# Changing a minibinder against a TauD/TfdA family dioxygenase, one design at a time

The target is a TauD/TfdA family dioxygenase from Pseudomonadota, and the sequence shown may be only one domain of it. Enzymes of this family typically use iron and 2-oxoglutarate to oxidize small molecules. The binder is a minibinder of 85 residues. Every structure and every verdict on binding below is computed, and none was measured.

Target sequence: MTMKHSEDECSPPTVAAALATNGYVLLKEYLPSLTAVNAFNELGEIDVVDGLAPIQQLIPKNLSDAPPNTYSGNFGTGEFPLHTDLAHWARPPRYLALRCASGKADVATLLYDGQLLMNQFGIDELRKVLVQPRRPMNNGKQLLRLVERADSVGTFRIRWDSLYLRPATQSSAEVFAQMLHFTMNANSVEIILLRKGDTLLIDNWRMLHGRSSTNHNALTRHIERAYMGSIT

Starting binder sequence: MLKFKEISDDPSLTIYDVELDDKEANLGRNNDSDGTLTIVIYEDDEKVSQSSSKDKEKMAKILKKFISDDDDDDLDEILKEFLGE

Predicted complex (target, then binder):
């Protein structure tokens, strides 16, 4: 540990700067003695998502134990495919934080940069792809674009979820099928949340994420999740 | 200039694309479920509003406000198409 490496040449990037550059950042053993809510509040502002607790407890479940309309109810301990969280909502949360309470070395969080999808398919083509939630929501069925401009300064938001979204037109279905094939064959970055306090921050408008298969040992894996409106 | 075009190819969901100057809208009518109508409005490619409702009068008011500021020559026909009348 020398001050020359980190302090003499440049300041290390802030968490927010690393997140903006890479779309994600992993903090090893971040404030492991704090509660999830207190640790997340040190990182930014927790986003209140209607119908969800501020901190969700993610524990793998067998198919027989899981509610049928959830990822666990559809995939159980198998791989969760690449997706963005709450993709079927009109405005998905900007950031997601995953904090390890109890980890497993053989279970990975999968990450894939949505910029690669935009490079592969073209932004103009993806903005024409219309999708809907597969199940009705409180305000009825919505028409959503896979890629949309998220603010006046040109930020784009990608939404993707093969479980909760369906294509709304035949031309959209053709692109949707190509994206499904492409994302299922993607080379993902694998992140292991192993030790208490390991914290992964994800830009949910940019990065797709998933979970590797969680064989029979995975039922003790415990991840705490919050959606974040800002990261400091 | 107002452009109005059906872009759907599924009888369960009729979808229209509307262009008016630098504004766009997608209109949706669910034909085989609860009859929910949807309007999504974009300005300069940014989504500025999204509404879904079974209330035809509410949705007609939203569409009238979007169109009637600049062009209401085709409004009655567009409303009939959108509402399924």
């Amino acid at each position: 540990m020398t001050m020359k490496h980190s302090e003499d040449e440049c300041s290390p990037p802030t968490v927010a700067a690393a997140l903006a550059t890479n779309g994600y950042v992993l903090l090893k053993e971040y404030l492991p003695s704090l509660t999830a809510v207190n640790a997340f509040n040190e990182l930014g502002e927790i986003d209140v998502v209607d119908g969800l607790a501020p901190i969700q407890q993610l524990i793998p479940k067998n198919l027989s134990d899981a509610p049928p309309n959830t990822y666990s109810g559809n995939f159980g301990t198998g791989e969760f495919p690449l997706h963005t969280d709450l993709a079927h909502w009109a405005r998905p949360p900007r950031y997601l934080a995953l904090r390890c309470a109890s980890g497993k070395a053989d279970v990975a969080t999968l990450l894939y940069d949505g910029q690669l999808l935009m490079n592969q398919f073209g932004i103009d083509e993806l903005r024409k792809v219309l999708v809907q939630p597969r199940r009705p929501m409180n305000n009825g069925k919505q028409l959503l674009r896979l890629v949309e401009r998220a603010d006046s300064v040109g930020t784009f938001r990608i939404r993707w979820d093969s479980l909760y979204l369906r294509p709304a037109t035949q031309s959209s279905a053709e692109v949707f099928a190509q994206m499904l094939h492409f994302t299922m064959n993607a080379n993902s970055v694998e992140i292991i949340l192993l030790r208490k306090g390991d914290t992964l921050l994800i830009d949910n408008w940019r990065m797709l994420h998933g979970r590797s298969s969680t064989n029979h040992n995975a039922l003790t894996r415990h991840i705490e999740r919050a959606y974040m409106g800002s990261i400091t | 200039m107002l452009k109005f075009k059906e872009i759907s190819d599924d009888p369960s969901l009729t979808i229209y694309d509307v262009e008016l100057d630098d504004k766009e809208a997608n209109l949706g009518r669910n034909n085989d479920s609860d009859g929910t109508l949807t309007i999504v409005i974009y300005e300069d490619d940014e989504k500025v509003s999204q509404s879904s409702s079974k209330d035809k009068e509410k949705m007609a008011k939203i569409l009238k406000k979007f169109i009637s500021d600049d062009d209401d020559d085709d409004l009655d026909e567009i409303l009939k198409e959108f509402l399924g009348e």

The site is a patch of strands and loops with some helix at its edge. Its most striking feature is positive charge, from the target's R127, R145 and R149, with K141 nearby. Between and beside these lie greasy residues, L130, L143 and F156, and the polar Q142. The target's E148 and D151 add negative charge close to R149.

Each design below changes the parent sequence, which is the best design so far. A change is carried forward only if the design is predicted to bind better than its parent. The starting sequence has no placement on the target that the model is sure of, so at first there are no contacts to read.

## D45G

D45 sits in a loop of the binder, and this change swaps its acidic side chain for glycine, which has none. What D45 touches in the parent sequence cannot be said, because the placement is uncertain.

The change is predicted to impair binding, and D45 stays. The new design has no reliable placement either. One plausible reason is the loss of a negative charge that could suit a target patch rich in arginine.

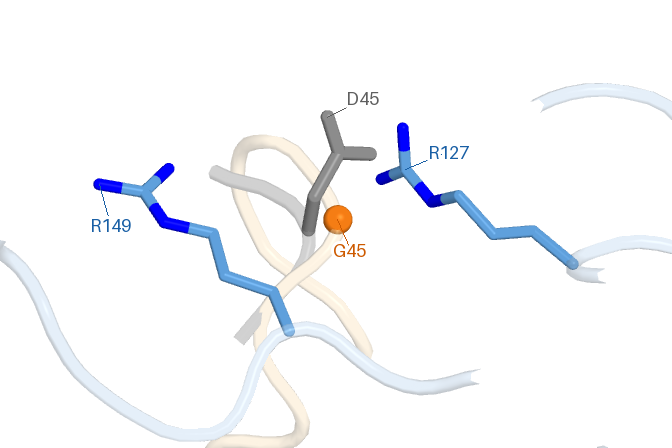
Close-up of D45G, with the old side chain in gray, the new one in orange and the target's R127 and R149 in blue. These views use one predicted model apiece and draw its polar contacts as dashes; a bond that most other predictions lack is treated as absent in the text.

## D44L

Next door in the same loop, D44 becomes leucine, so an acid gives way to a greasy side chain of similar size. Again, the parent sequence offers no dependable contacts for D44.

This design too is expected to hurt binding, and the parent sequence is kept. L44 has no trustworthy position on the target. The loss of negative charge may matter here as well, though no contact is available to confirm it.

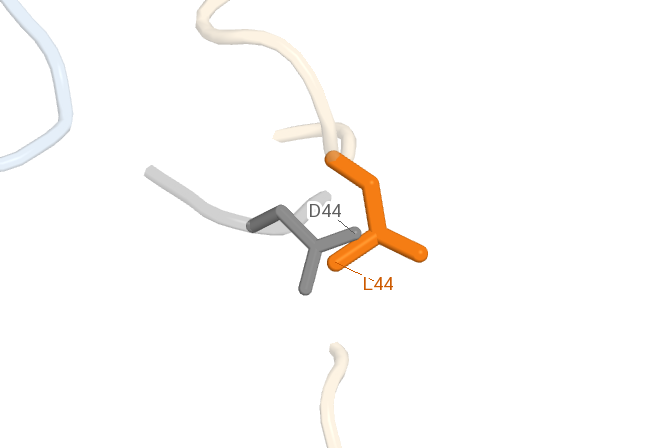
Close-up of D44L, with the old binder laid onto the new pose and no target residue close enough to be drawn.

## N26M

N26 lies in the binder's third strand. The change to methionine replaces a compact polar side chain with a longer, greasy one. The old residue's partners are still unknown.

Binding is predicted to be worse than for the parent sequence, so N26 remains. The placement is still unsettled, and the likeliest inference is that a polar group is preferred at this point.

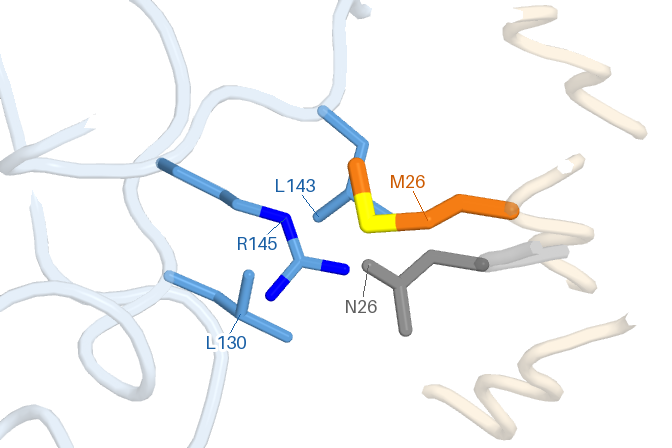
Close-up of N26M, with the target's L130, L143 and R145 drawn.

## G28I

Two residues along the same strand, G28 becomes isoleucine. Glycine has no side chain, while isoleucine is bulky and branched. No contact of G28 can be read in the parent sequence.

The model expects this change to hurt, and glycine is retained. No clear placement emerges, so the contacts explain nothing directly, but added bulk is a reasonable suspect.

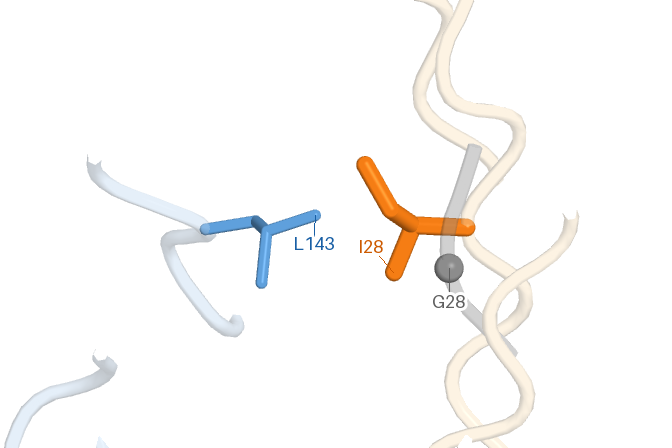
Close-up of G28I, with the target's L143 drawn.

## K47N

K47 is in the fifth strand. Asparagine is shorter than lysine and carries no charge. As before, the old residue has no contacts that can be trusted.

Here the design is predicted to improve binding, and N47 is carried forward into a new parent sequence. The binder now has a placement that can be read, in which N47 lightly touches the target's E148 and R149. Removing a positive charge near arginines may ease repulsion, although such slight contact does not account for the whole gain.

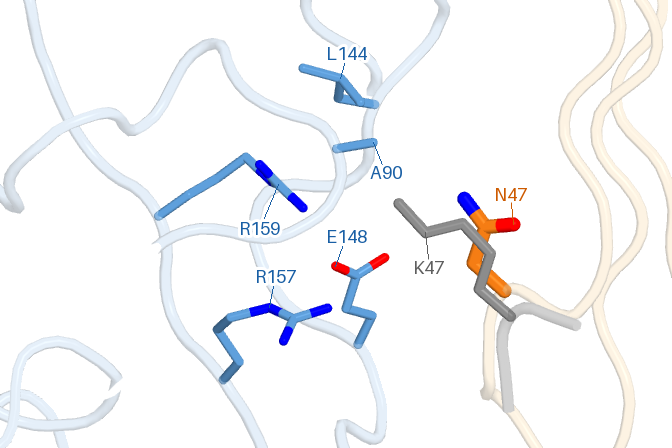
Close-up of K47N, with the target's A90, L144, E148, R157 and R159 drawn.

## D45E

With a placement in hand, D45 can be examined properly. It packs against the target's R127 and forms a salt bridge with it, while its backbone hydrogen-bonds to the backbone of R149. The change to glutamate keeps the negative charge but lengthens the side chain.

The predicted effect is a large loss of binding, and D45 is kept. The model no longer places the binder with confidence. Since the charge is unchanged, the extra length is the probable problem.

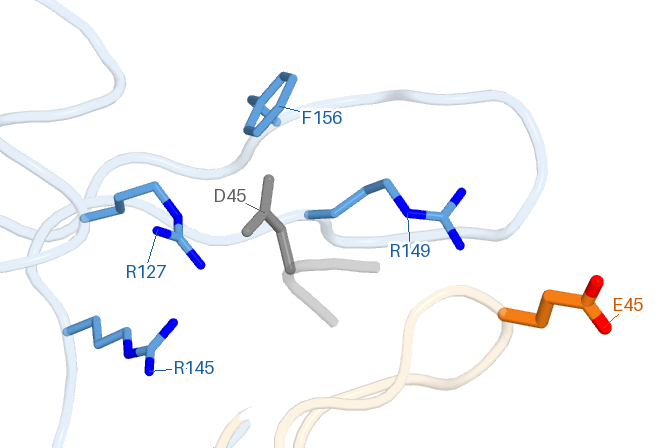
Close-up of D45E, with the variant laid onto the earlier design's pose and the target's R127, R145, R149 and F156 drawn.

## D45K

The same loop position is now given lysine, which is longer than aspartate and carries the opposite charge. The parent sequence is unchanged, so D45 still has its salt bridge to R127 and its backbone bond to R149.

This change is also predicted to impair binding severely, and it is dropped. The reliable placement disappears. A positive side chain facing the target's R127 would be expected to repel it, and the added length may do further harm.

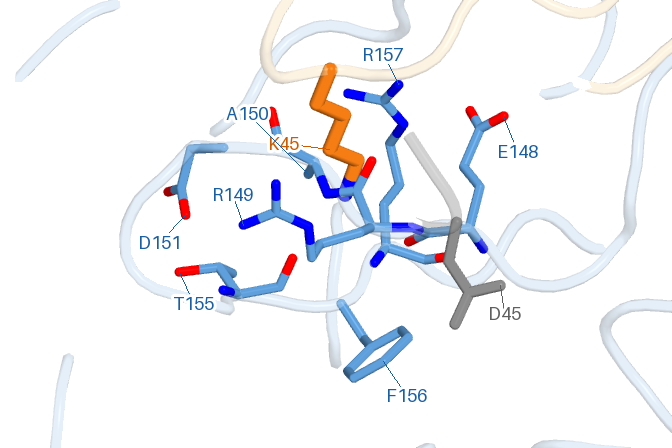
Close-up of D45K, with the variant laid onto the earlier design's pose and the target's E148, R149, A150, D151, T155, F156 and R157 drawn.

## G28F

G28 can now be seen to make only a glancing contact with the target's L143. The change to phenylalanine puts a large aromatic ring beside that leucine.

Despite the greasy neighbor, binding is expected to become much worse, and G28 stays. No dependable placement survives. Like isoleucine before it, phenylalanine probably brings more bulk than this spot can take.

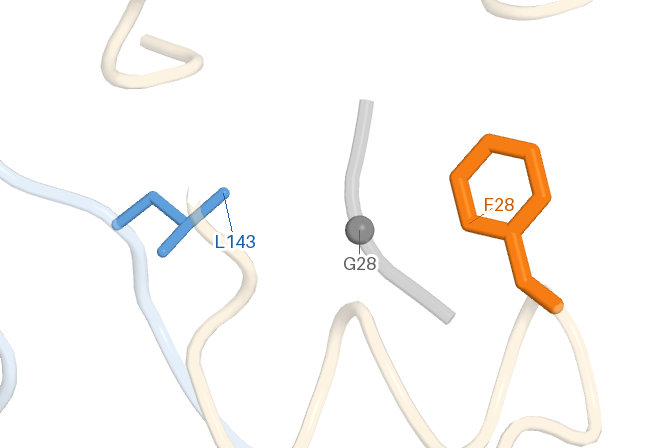
Close-up of G28F, with the variant laid onto the earlier design's pose and the target's L143 drawn.

## S8E

S8 sits in a loop near the binder's start and makes no lasting contact with the target. The change to glutamate gives it a longer, negatively charged side chain.

The design is predicted to bind less well than the parent sequence, which is therefore kept. The binder loses its clear placement. With no old contact to lose and no new one to inspect, the cause stays open.

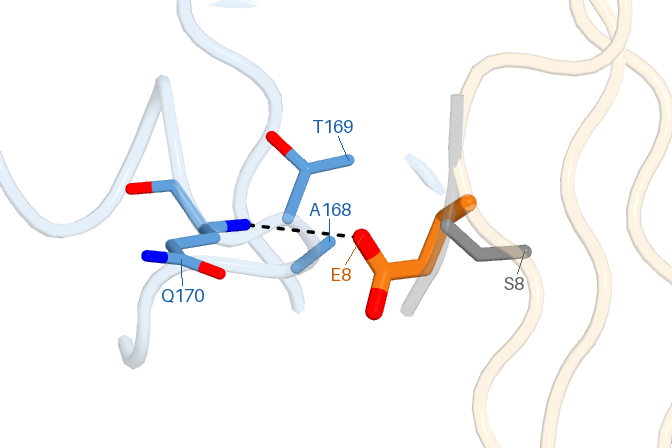
Close-up of S8E, with the target's A168, T169 and Q170 drawn.

## E24A and E46M

Two changes come together here. E24, in the third strand, forms salt bridges with the target's R127 and R145, and it becomes alanine. E46, in the fifth strand, packs on R149 and forms a salt bridge with it, and it becomes methionine.

The pair is predicted to impair binding by a wide margin, and neither change is kept. The placement is lost. Both remove a negative charge that faced arginine, which probably contributes, but this design cannot show how much each one costs.

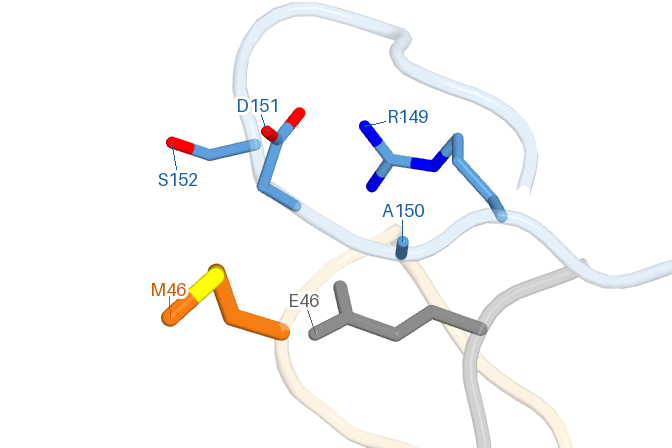
Close-up of E46M, with the variant laid onto the earlier design's pose and the target's R149, A150, D151 and S152 drawn.

## E24P

This design changes E24 alone, to proline. At stake are the same two salt bridges, to R127 and R145 of the target.

Binding is again expected to suffer greatly, so E24 is retained. The model finds no firm placement. Proline cannot supply the missing charge, and it also tends to disturb strands, so two effects may be mixed.

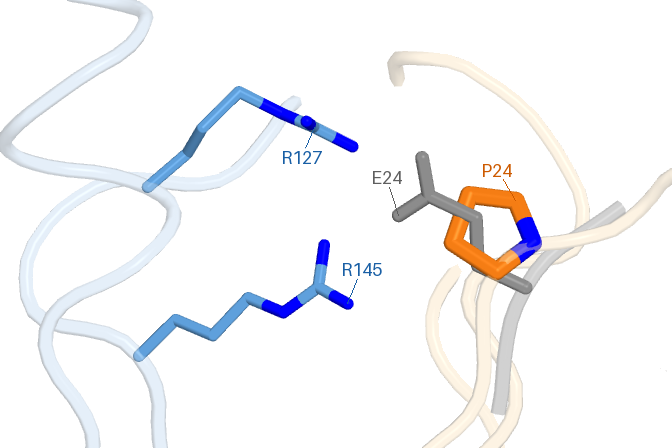
Close-up of E24P, with the variant laid onto the earlier design's pose and the target's R127 and R145 drawn.

## V40A

V40, in the fourth strand, just brushes the target's L143. The change to alanine trims the side chain while keeping it nonpolar.

The predicted improvement is large, and A40 joins N47 in the new parent sequence. A40 touches L143 as lightly as V40 did. Elsewhere, the binder's T38 now packs on Q142, while E46 no longer forms its salt bridge with R149. A smaller side chain may let the strand sit better, but these modest shifts do not explain so large a gain.

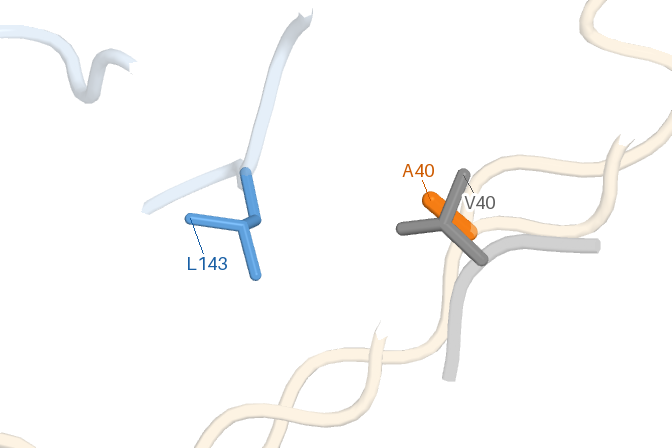
Close-up of V40A, with the target's L143 drawn.

## E46I

In the new parent sequence, E46 packs on the target's R149 and D151, and its negative charge lies close to that of D151. Isoleucine removes the charge and offers a greasy, branched side chain instead.

The change is predicted to impair binding, and E46 stays. I46 still packs on both R149 and D151, so the packing is not what was lost. The likelier cost is a negative charge beside R149, which seems to outweigh any relief from D151.

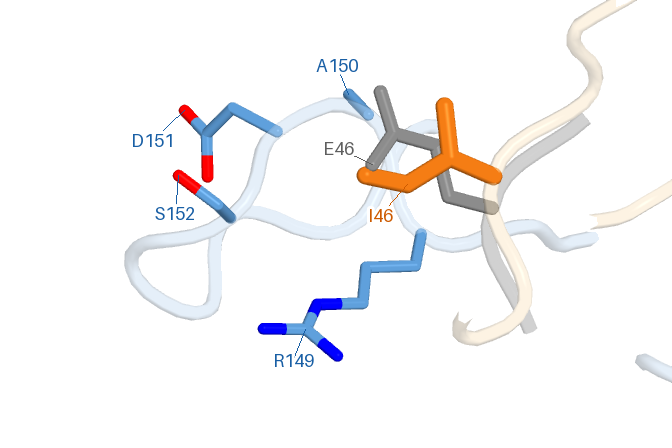
Close-up of E46I, with the target's R149, A150, D151 and S152 drawn.

## E24L

E24 still holds its salt bridges to the target's R127 and R145. Leucine is close to glutamate in size but has no charge.

A large drop in binding is predicted, and the parent sequence is kept. L24 only grazes R145, and the binder's T38 also loses a hydrogen bond to the backbone of K141. Because size barely changes, the missing charge is the natural suspect.

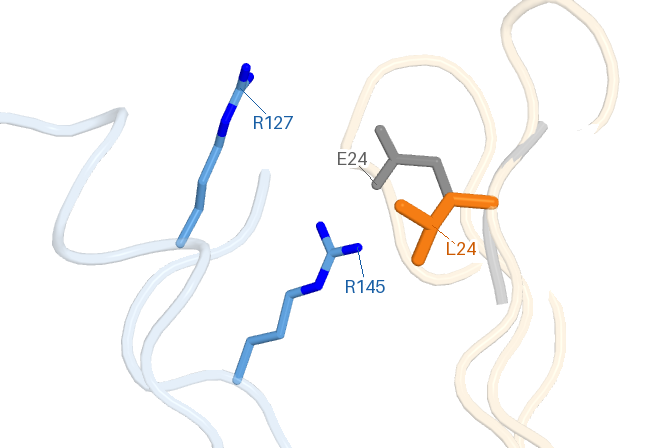
Close-up of E24L, with the target's R127 and R145 drawn.

## E24R

The same glutamate, with the same two salt bridges, is now replaced by arginine, which reverses its charge.

This is expected to hurt binding badly, and E24 remains. R24 keeps no lasting contact with the target. Positive charge facing R127 and R145 should be repelled rather than held.

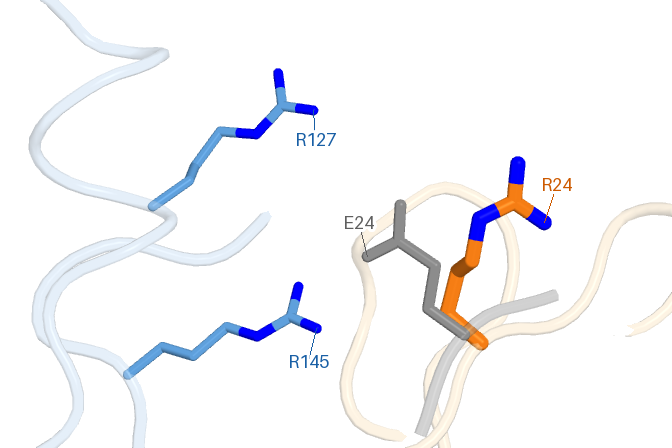
Close-up of E24R, with the target's R127 and R145 drawn.

## T38I and Q50R

Two changes are again made at once. T38, in the fourth strand, has a side chain that hydrogen-bonds to the backbone of the target's K141 and packs on Q142 and L143; it becomes isoleucine. Q50, in the fifth strand, packs on A90 and Q142, and its side chain hydrogen-bonds to the backbone of L143; it becomes arginine.

Together they are predicted to improve binding, and both enter the parent sequence. I38 packs on K141 and L143, giving up the hydrogen bond. R50 keeps its bond to the backbone of L143 and adds one to Q142. Greasy packing and an extra polar contact could each help, but the two were not tested apart.

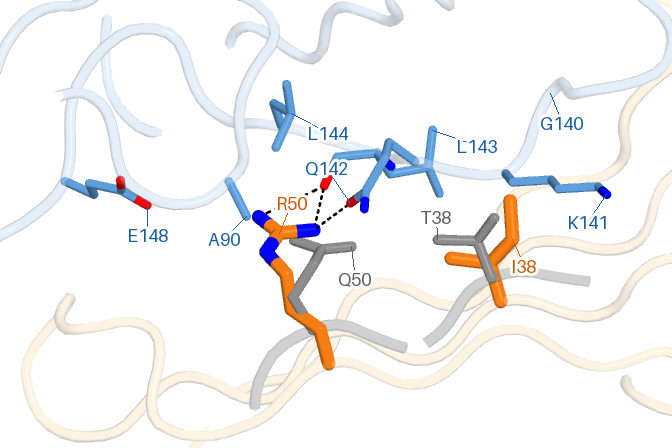
Close-up of T38I and Q50R, with the target's A90, G140, K141, Q142, L143, L144 and E148 drawn.

## D34L

D34, in a loop, has slight contact with the target's K141. Leucine takes away its charge and makes the position greasy.

Predicted binding is essentially unchanged, so D34 is kept. L34 lightly meets N139 instead. Elsewhere the binder's N30 packs on G140, and the S52 side chain hydrogen-bonds to the backbone of K141. These gains may offset the lost charge, or this edge may simply matter little.

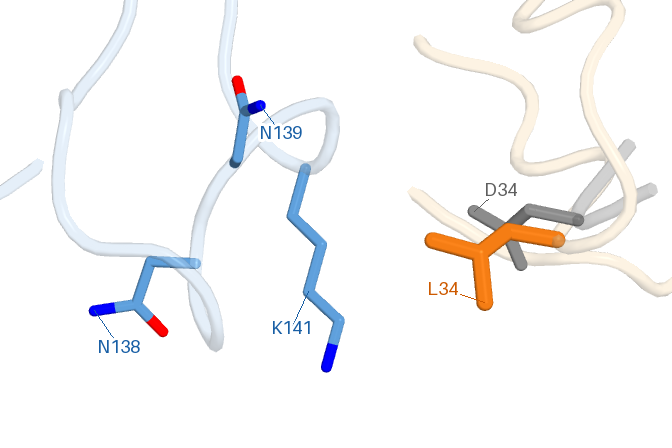
Close-up of D34L, with the target's N138, N139 and K141 drawn.

## E46I in the current parent sequence

The change from E46 to isoleucine is now made in the presence of A40, I38 and R50. E46 packs on the target's R149, A150 and D151, with its charge still near D151.

This time the predicted loss is large, and E46 is retained. The model no longer commits to a placement. As before, giving up a negative charge near R149 is a plausible cause, though the contacts do not show why the penalty is greater here.

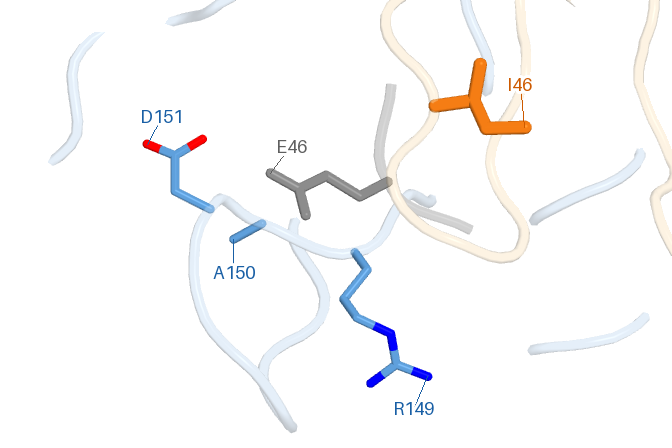
Close-up of E46I, with the variant laid onto the earlier design's pose and the target's R149, A150 and D151 drawn.

## The best design

The best design is the last parent sequence, which carries K47N, V40A, T38I and Q50R. It is predicted to bind far better than the starting sequence, and its placement is now confident.

Final binder sequence: MLKFKEISDDPSLTIYDVELDDKEANLGRNNDSDGTLIIAIYEDDENVSRSSSKDKEKMAKILKKFISDDDDDDLDEILKEFLGE

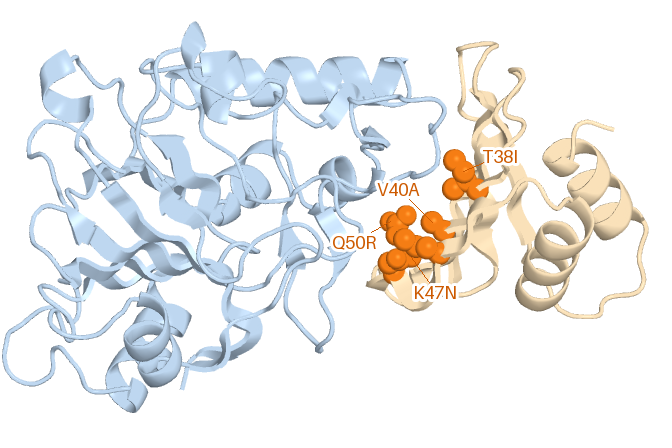
The whole final complex, with the target in pale blue, the binder in pale orange and the side chains that differ from the start as orange spheres.

## What this target wants from a binder

The predictions favor negative charge facing the target's arginines. E24 bridges R127 and R145, and alanine (tested alongside E46M), proline, leucine and arginine all fared much worse there. D45 bridges the same two arginines, and glycine, glutamate and lysine all lost ground, so both its charge and its short length appear to matter. D44 forms a salt bridge with R149, and leucine was predicted to be worse. At E46 an acid is also favored, despite nearby D151.

Around L143, the predictions favor modest size. G28 is best left without a side chain, and alanine suits position 40 better than valine. I38 packs on K141 and L143 while R50 hydrogen-bonds to Q142 and L143, a pairing that is favored as a whole, with the credit undivided. N26, which packs on L130 and hydrogen-bonds to R145, is better kept polar than changed to methionine.

Elsewhere, I15 packs on L143 and A168, and the D9 side chain hydrogen-bonds to the backbone of Q170, but neither was varied. Asparagine is preferred to lysine at position 47. What the predictions advise against is positive charge at positions 24 and 45, bulk at position 28, and trading the acids that face arginine for greasy side chains.